Client: The target is a carrier domain-containing protein from Pseudomonas, possibly just one domain of it.

Target sequence: MVSSLERVEIEREVIEILSGSLMQSDRLIGSDSQLVKDLYVDSIVLIEMILELNERFGIELFEVEVAEWKTVREICRSVESCIVQKL

Starting minibinder: MERRFALLRSFGIIFVAFDIHGDGREFLREIRRDMLRELDAAGDPERLEAFAERLKEAIREEFRLIYARFESSRKRRRARRVRDRLIERFDQ

Predicted starting complex, target first:
Amino acid sequence: MVSSLERVEIEREVIEILSGSLMQSDRLIGSDSQLVKDLYVDSIVLIEMILELNERFGIELFEVEVAEWKTVREICRSVESCIVQKL
Amino acid sequence: MERRFALLRSFGIIFVAFDIHGDGREFLREIRRDMLRELDAAGDPERLEAFAERLKEAIREEFRLIYARFESSRKRRRARRVRDRLIERFDQ
């Protein structure tokens, strides 16, 4: 069970990780931002992001969920789901 | 069982990330297929560890091929760092 406040915090941390990996202002990254088309994430950056997310949130993201990622919102949903499943 | 899940998760991440940009897709797909075969067998722990060592070596070689295409020292250093983090997961 993830509250609305926890969901906002997850999104903020995800955007911080993306901002750091992409060397872009977090103000330019929103939940509708597309990883490839808007943010130009390449394969090495994506792997680094996933490893950072796993470490930051103490989770293990699954291939089937990662395969469906197109936007930041989907990353946040996967992180939230993994946190709930871990509990 | 925990070892098998760690291998599967680490590989899945690599496979998906490379699939988006077409980097090493055929190579990683074949290794993923071999891994699923090894996990489906009633696995001998020695056999699983031998496969894990082969996997780490394959990852090192594939990353070397990928970063050789980079023209930026910064991108190459990032790729080596990412490679080392991935390989460390297989030793956990």

Consultant: The structures and binding effects discussed here are computed, not measured, however plausible they seem.

Client: What does R9A/R85L do to the starting binder?

Consultant: It leaves predicted affinity about the same, so the start remains the running best. In binder helix 4, R85 forms salt bridges with target E52 and E55, while leucine keeps only the contact with target L51. In helix 1, A9 still meets target E60 and adds F62. New contacts may offset the lost bridges, but the two mutations cannot be separated.

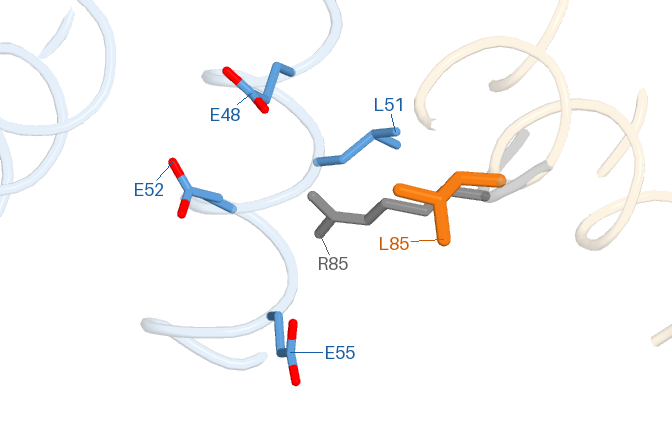
R85L near target E48, L51, E52 and E55, with the old side chain gray, the new one orange and target residues blue. Throughout, dashed lines are the polar contacts of just the one model drawn; some don't hold up in repeat predictions, and the text doesn't count them.

Client: What about I20K?

Consultant: This mutant is a better predicted binder and becomes the running best. In binder helix 1, I20 only grazes target V36 and L46. Lysine rests against L46 and hydrogen-bonds to the backbone of target A67 and W69. Its long chain probably suits a spot where greasy surface leads to exposed carbonyls.

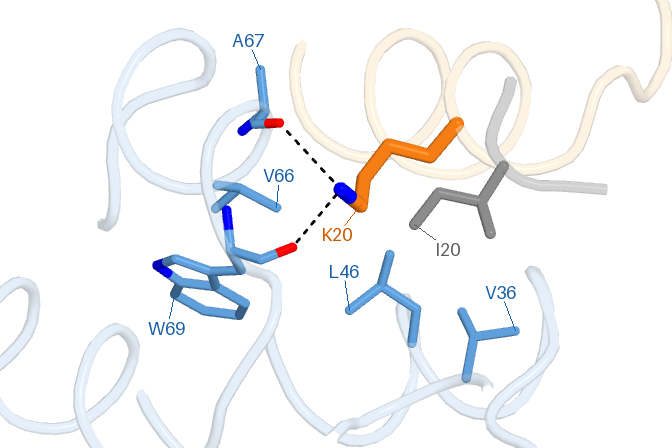
I20K with target V36, L46, V66, A67 and W69.

Client: With K20 in place, how does S10L fare?

Consultant: It comes out level in the prediction and is not kept. Neither serine nor leucine at this helix 1 position holds a contact with the target, so the extra hydrophobic bulk has no apparent partner. Neighboring contacts shift without a net effect.

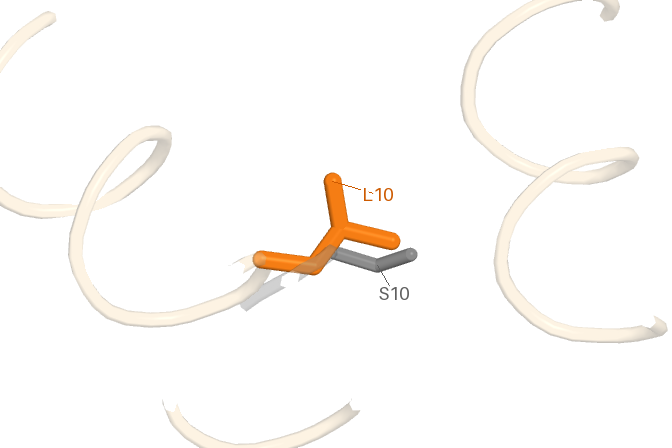
S10L, with no target residue close enough to draw.

Client: And R9Q/R85Q?

Consultant: That pair is expected to reduce affinity and is dropped. Binder Q9 trades target E60 for F62, and Q85 keeps target L51 but loses the bridges to E52 and E55. Removing positive charge beside acidic residues could hurt, yet R9A/R85L removes the same charges without a predicted cost, so charge is not the whole explanation.

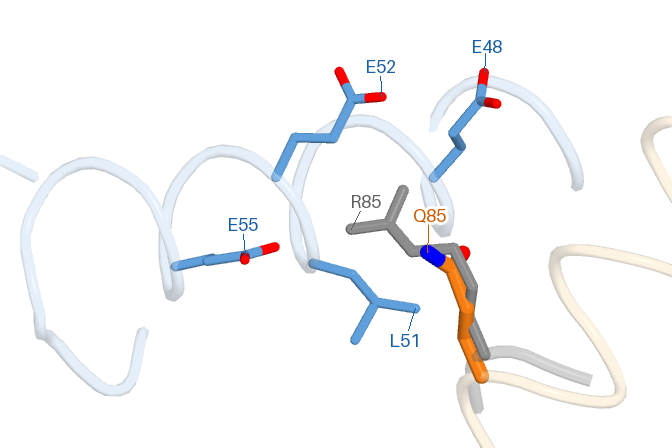
R85Q with target E48, L51, E52 and E55.

Client: What happens with H21F?

Consultant: It comes out far ahead in the prediction and joins K20 in the running best. In binder helix 1, H21 lies against target D42 and S43. Phenylalanine keeps those contacts and extends to target V36, V41 and L46. A nonpolar ring likely fits this hydrophobic patch better than polar histidine. Binder R81 also gains a salt bridge with target E48.

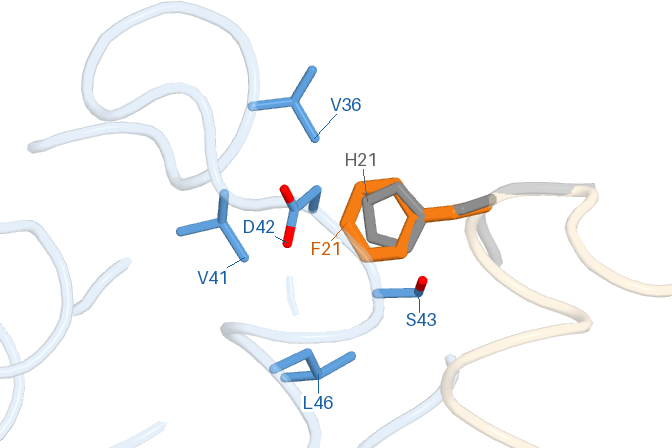
H21F with target V36, V41, D42, S43 and L46.

Client: How does I13A/K75F compare?

Consultant: It is a far poorer predicted binder, so neither mutation is kept. Binder I13, in helix 1, sits against target I47 and I50, and alanine gives up both, touching F62 instead. In helix 4, K75 has no lasting contact and F75 only brushes target D42. The lost hydrophobic contacts are the likelier cause, though this pair alone cannot establish that.

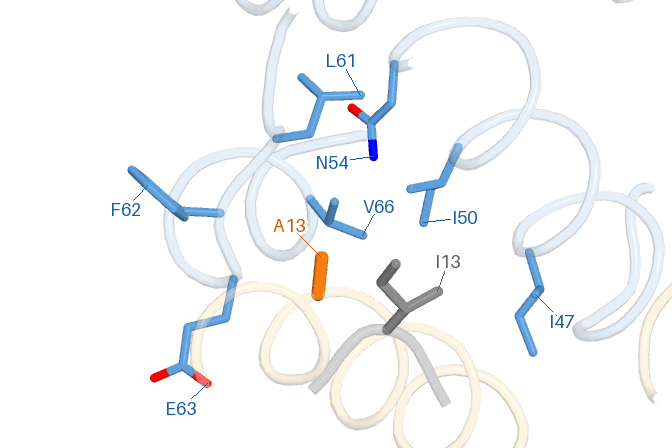
I13A with nearby target residues, including I47, I50 and F62.

Client: What about G12H/K20Y?

Consultant: It is computed to be unfavorable and is set aside. In binder helix 1, G12 scarcely reaches target E63, while histidine contacts target F62 and hydrogen-bonds to its backbone. Y20 meets target L46, V66 and W69, keeping the backbone bond to W69 but losing the one to A67. Binder V16 also loses target E63 and A67. The larger side chains may disturb the helix's fit, but neither can be blamed individually.

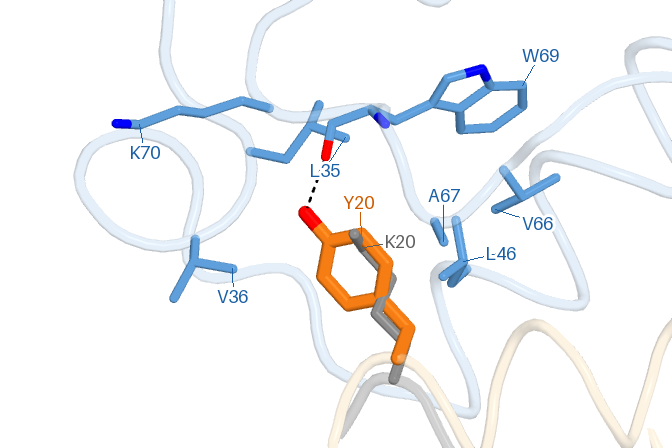
K20Y with nearby target residues, including L46, V66, A67 and W69.

Client: What does G43T do?

Consultant: It falls behind in the prediction, leaving the running best unchanged. Binder position 43 is in a loop and has no stable target contact with either residue, so the contacts do not explain this. The loop may need a backbone shape that glycine adopts more easily.

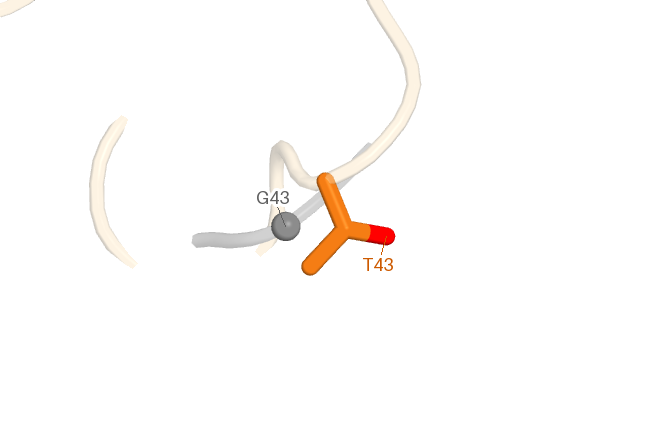
G43T, with no target residue near enough to show.

Client: And A50E?

Consultant: Predicted affinity is essentially unchanged, and the mutation is not adopted. In binder helix 3, neither alanine nor glutamate engages the target. Elsewhere, binder R89 gains target L51 and binder F70 loses target I44, with no evident net effect.

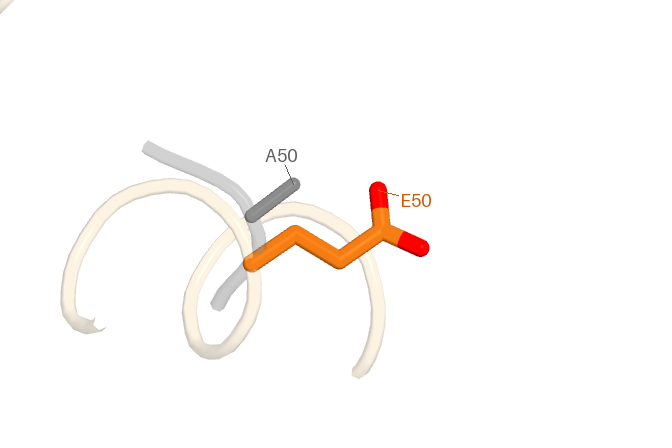
A50E, with no target residue within drawing range.

Client: How does K20A/F21W fare?

Consultant: It is expected to reduce affinity sharply and is discarded. Binder A20 touches target A67 but loses L46 and the backbone hydrogen bonds. W21 retains target V36, V41 and L46 and reaches L35, while giving up D42 and S43. The missing lysine, an oversized ring or both could be responsible.

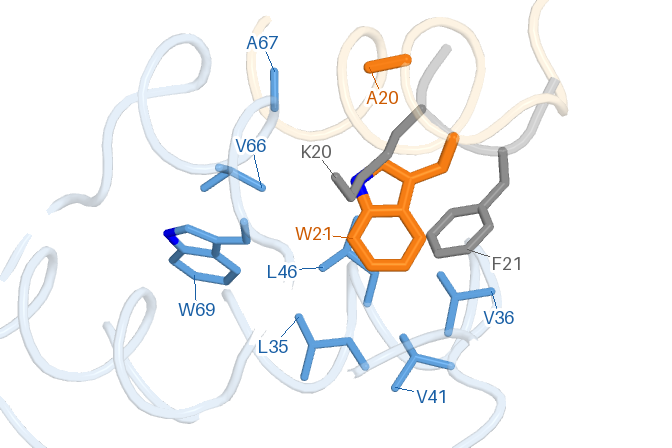
K20A/F21W with target L35, V36, V41, L46, V66, A67 and W69.

Client: What about G43D/R89K?

Consultant: This mutant is a poorer predicted binder and is not carried forward. In binder helix 4, R89 forms a salt bridge with target E60, whereas lysine lies against target L51 and loses the bridge despite keeping its charge. Binder D43, like the glycine, stays clear of the target. Since G43T alone is unfavorable in the prediction, the loop mutation could account for some or all of this loss.

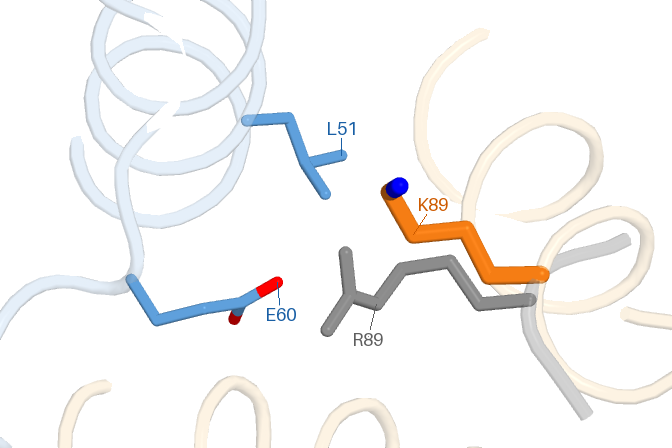
R89K with target L51 and E60.

Client: And R85Y/R89M?

Consultant: It comes out behind in the prediction, so both arginines stay. Binder Y85 keeps target L51 and M89 just skims it, but the salt bridges to target E52, E55 and E60 disappear. Uncharged side chains seem a weaker match for this acidic surface, although each mutation's share is unknown.

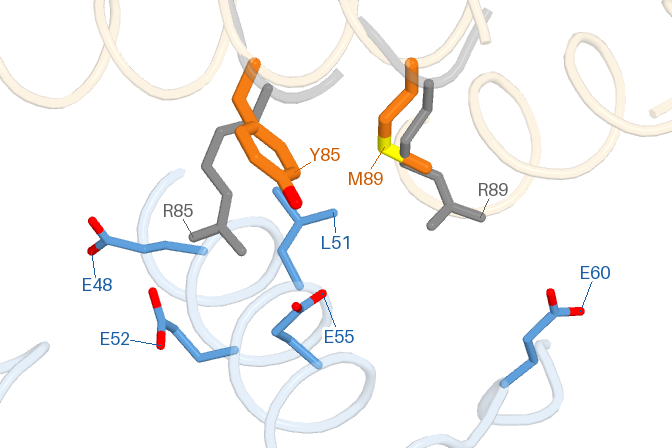
R85Y/R89M with target E48, L51, E52, E55 and E60.

Client: What does K75F do by itself?

Consultant: It is computed to be roughly neutral and is not kept. Binder F75 reaches target I44, where lysine has no regular contact, but binder I66 and F70 lose their hold on I44. The ring may simply replace one hydrophobic contact with another.

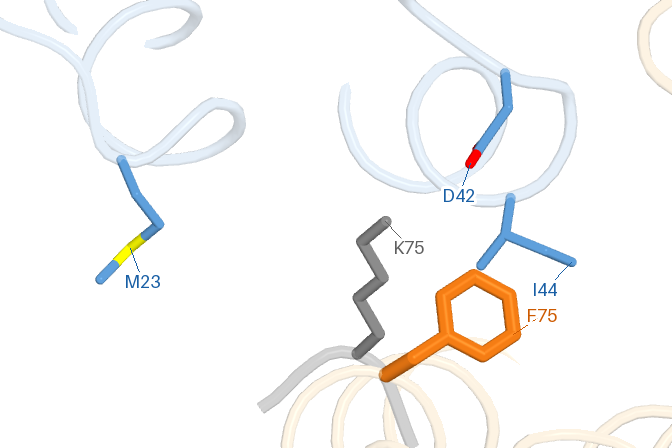
K75F with target M23, D42 and I44.

Client: And I13A by itself?

Consultant: It is computed to be strongly unfavorable, so I13 stays. Binder A13 meets target F62 and V66 instead of I47 and I50. Binder I14 picks up I47, but binder R9 loses target E60 and binder F18 loses target S43, suggesting that helix 1 settles differently without the branched side chain. With K75F neutral alone, I13A is enough to explain the earlier pair's large predicted loss.

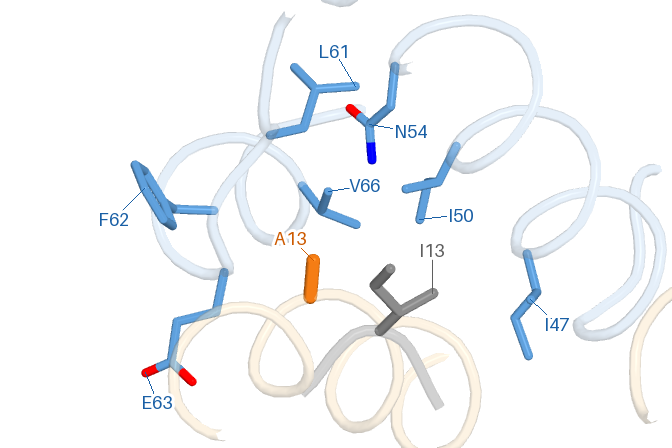
I13A with surrounding target residues, including I47, I50, F62 and V66.

Client: How does I14V/S73E compare?

Consultant: It is expected to enhance affinity, and both mutations enter the running best. Binder position 14, in helix 1, only grazes target I47 before and after, and position 73, in helix 4, has no persistent contact either way. Elsewhere, binder F63 gains target I47 and binder A79 gains target I44, while binder R78 loses I44 and binder L86 loses I47 and L51. A subtle repacking is possible, but the contacts neither explain the gain clearly nor assign it to one mutation.

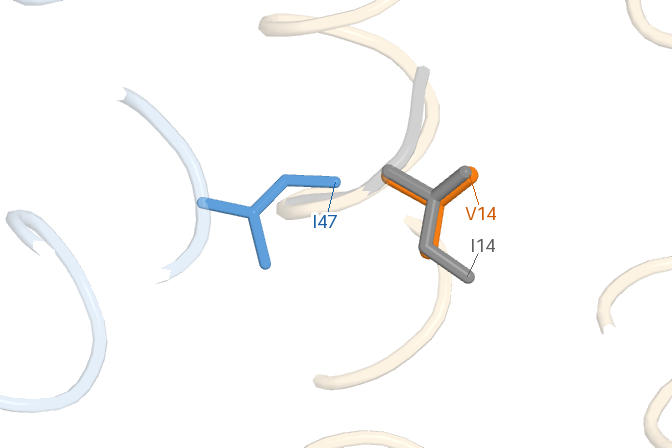
I14V with target I47.

Client: What happens with R78E?

Consultant: It comes out about even in the prediction, so R78 is retained. This binder helix 4 arginine hydrogen-bonds to the backbone of target S21 and forms a salt bridge with target E48. Glutamate loses both and touches target M23, while binder L86 regains target I47. Even a charge reversal is tolerated, suggesting that those polar contacts add little or are compensated.

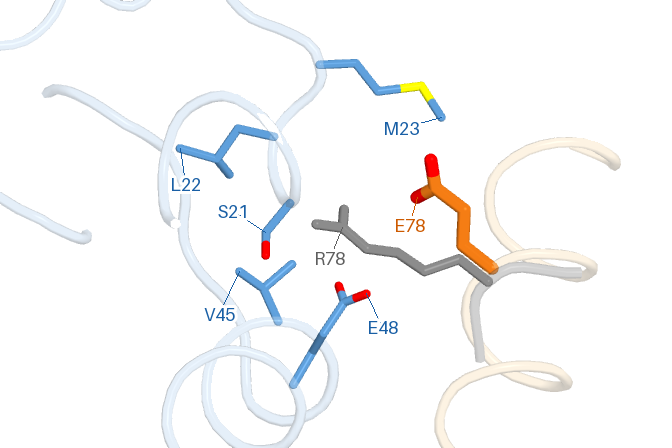
R78E with target S21, L22, M23, V45 and E48.

Client: Which design is best overall?

Consultant: It is the one carrying I14V/I20K/H21F/S73E, a far better predicted binder than the start, with a confidently modelled interface.

Final sequence: MERRFALLRSFGIVFVAFDKFGDGREFLREIRRDMLRELDAAGDPERLEAFAERLKEAIREEFRLIYARFESERKRRRARRVRDRLIERFDQ

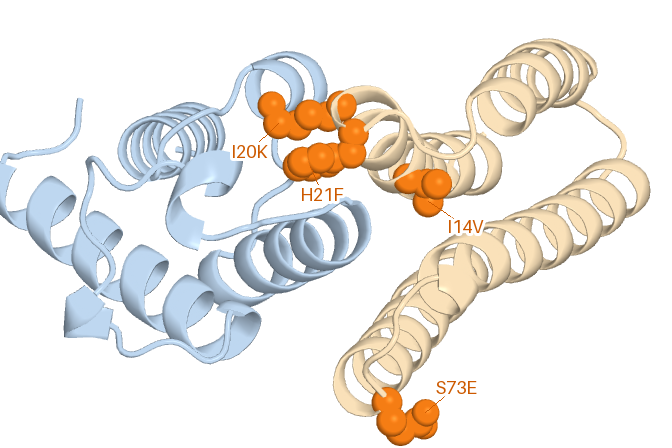
The whole final complex, with the target pale blue, the binder pale orange and side chains that differ from the start as orange spheres.

Client: What does this target want from a binder?

Consultant: The predictions favor hydrophobic coverage, with polar contacts at its edges. The clearest evidence is in binder helix 1: a substantial nonpolar side chain at 13 against target I47 and I50, phenylalanine at 21 against target V36, V41 and L46, and lysine at 20 reaching the backbone of target A67 and W69. Binder V16, A17 and F18 extend that face, and binder F63, I66, F70, A79 and V82 surround target I44, though none of these is mutated here.

Beside target E52, E55 and E60, the predictions lean toward arginines at binder 85 and 89. That evidence comes only from paired mutations, and one pair loses R85 without a predicted cost. Binder position 78 appears more forgiving, and V14 and E73 are favored together for unclear reasons.

The predictions argue against shrinking binder I13 to alanine, replacing the loop's G43, or using the pairs R9Q/R85Q, G12H/K20Y and K20A/F21W. Extra hydrophobic bulk at binder 10 or 75 brings no computed benefit, probably because it misses the target or displaces contacts already there.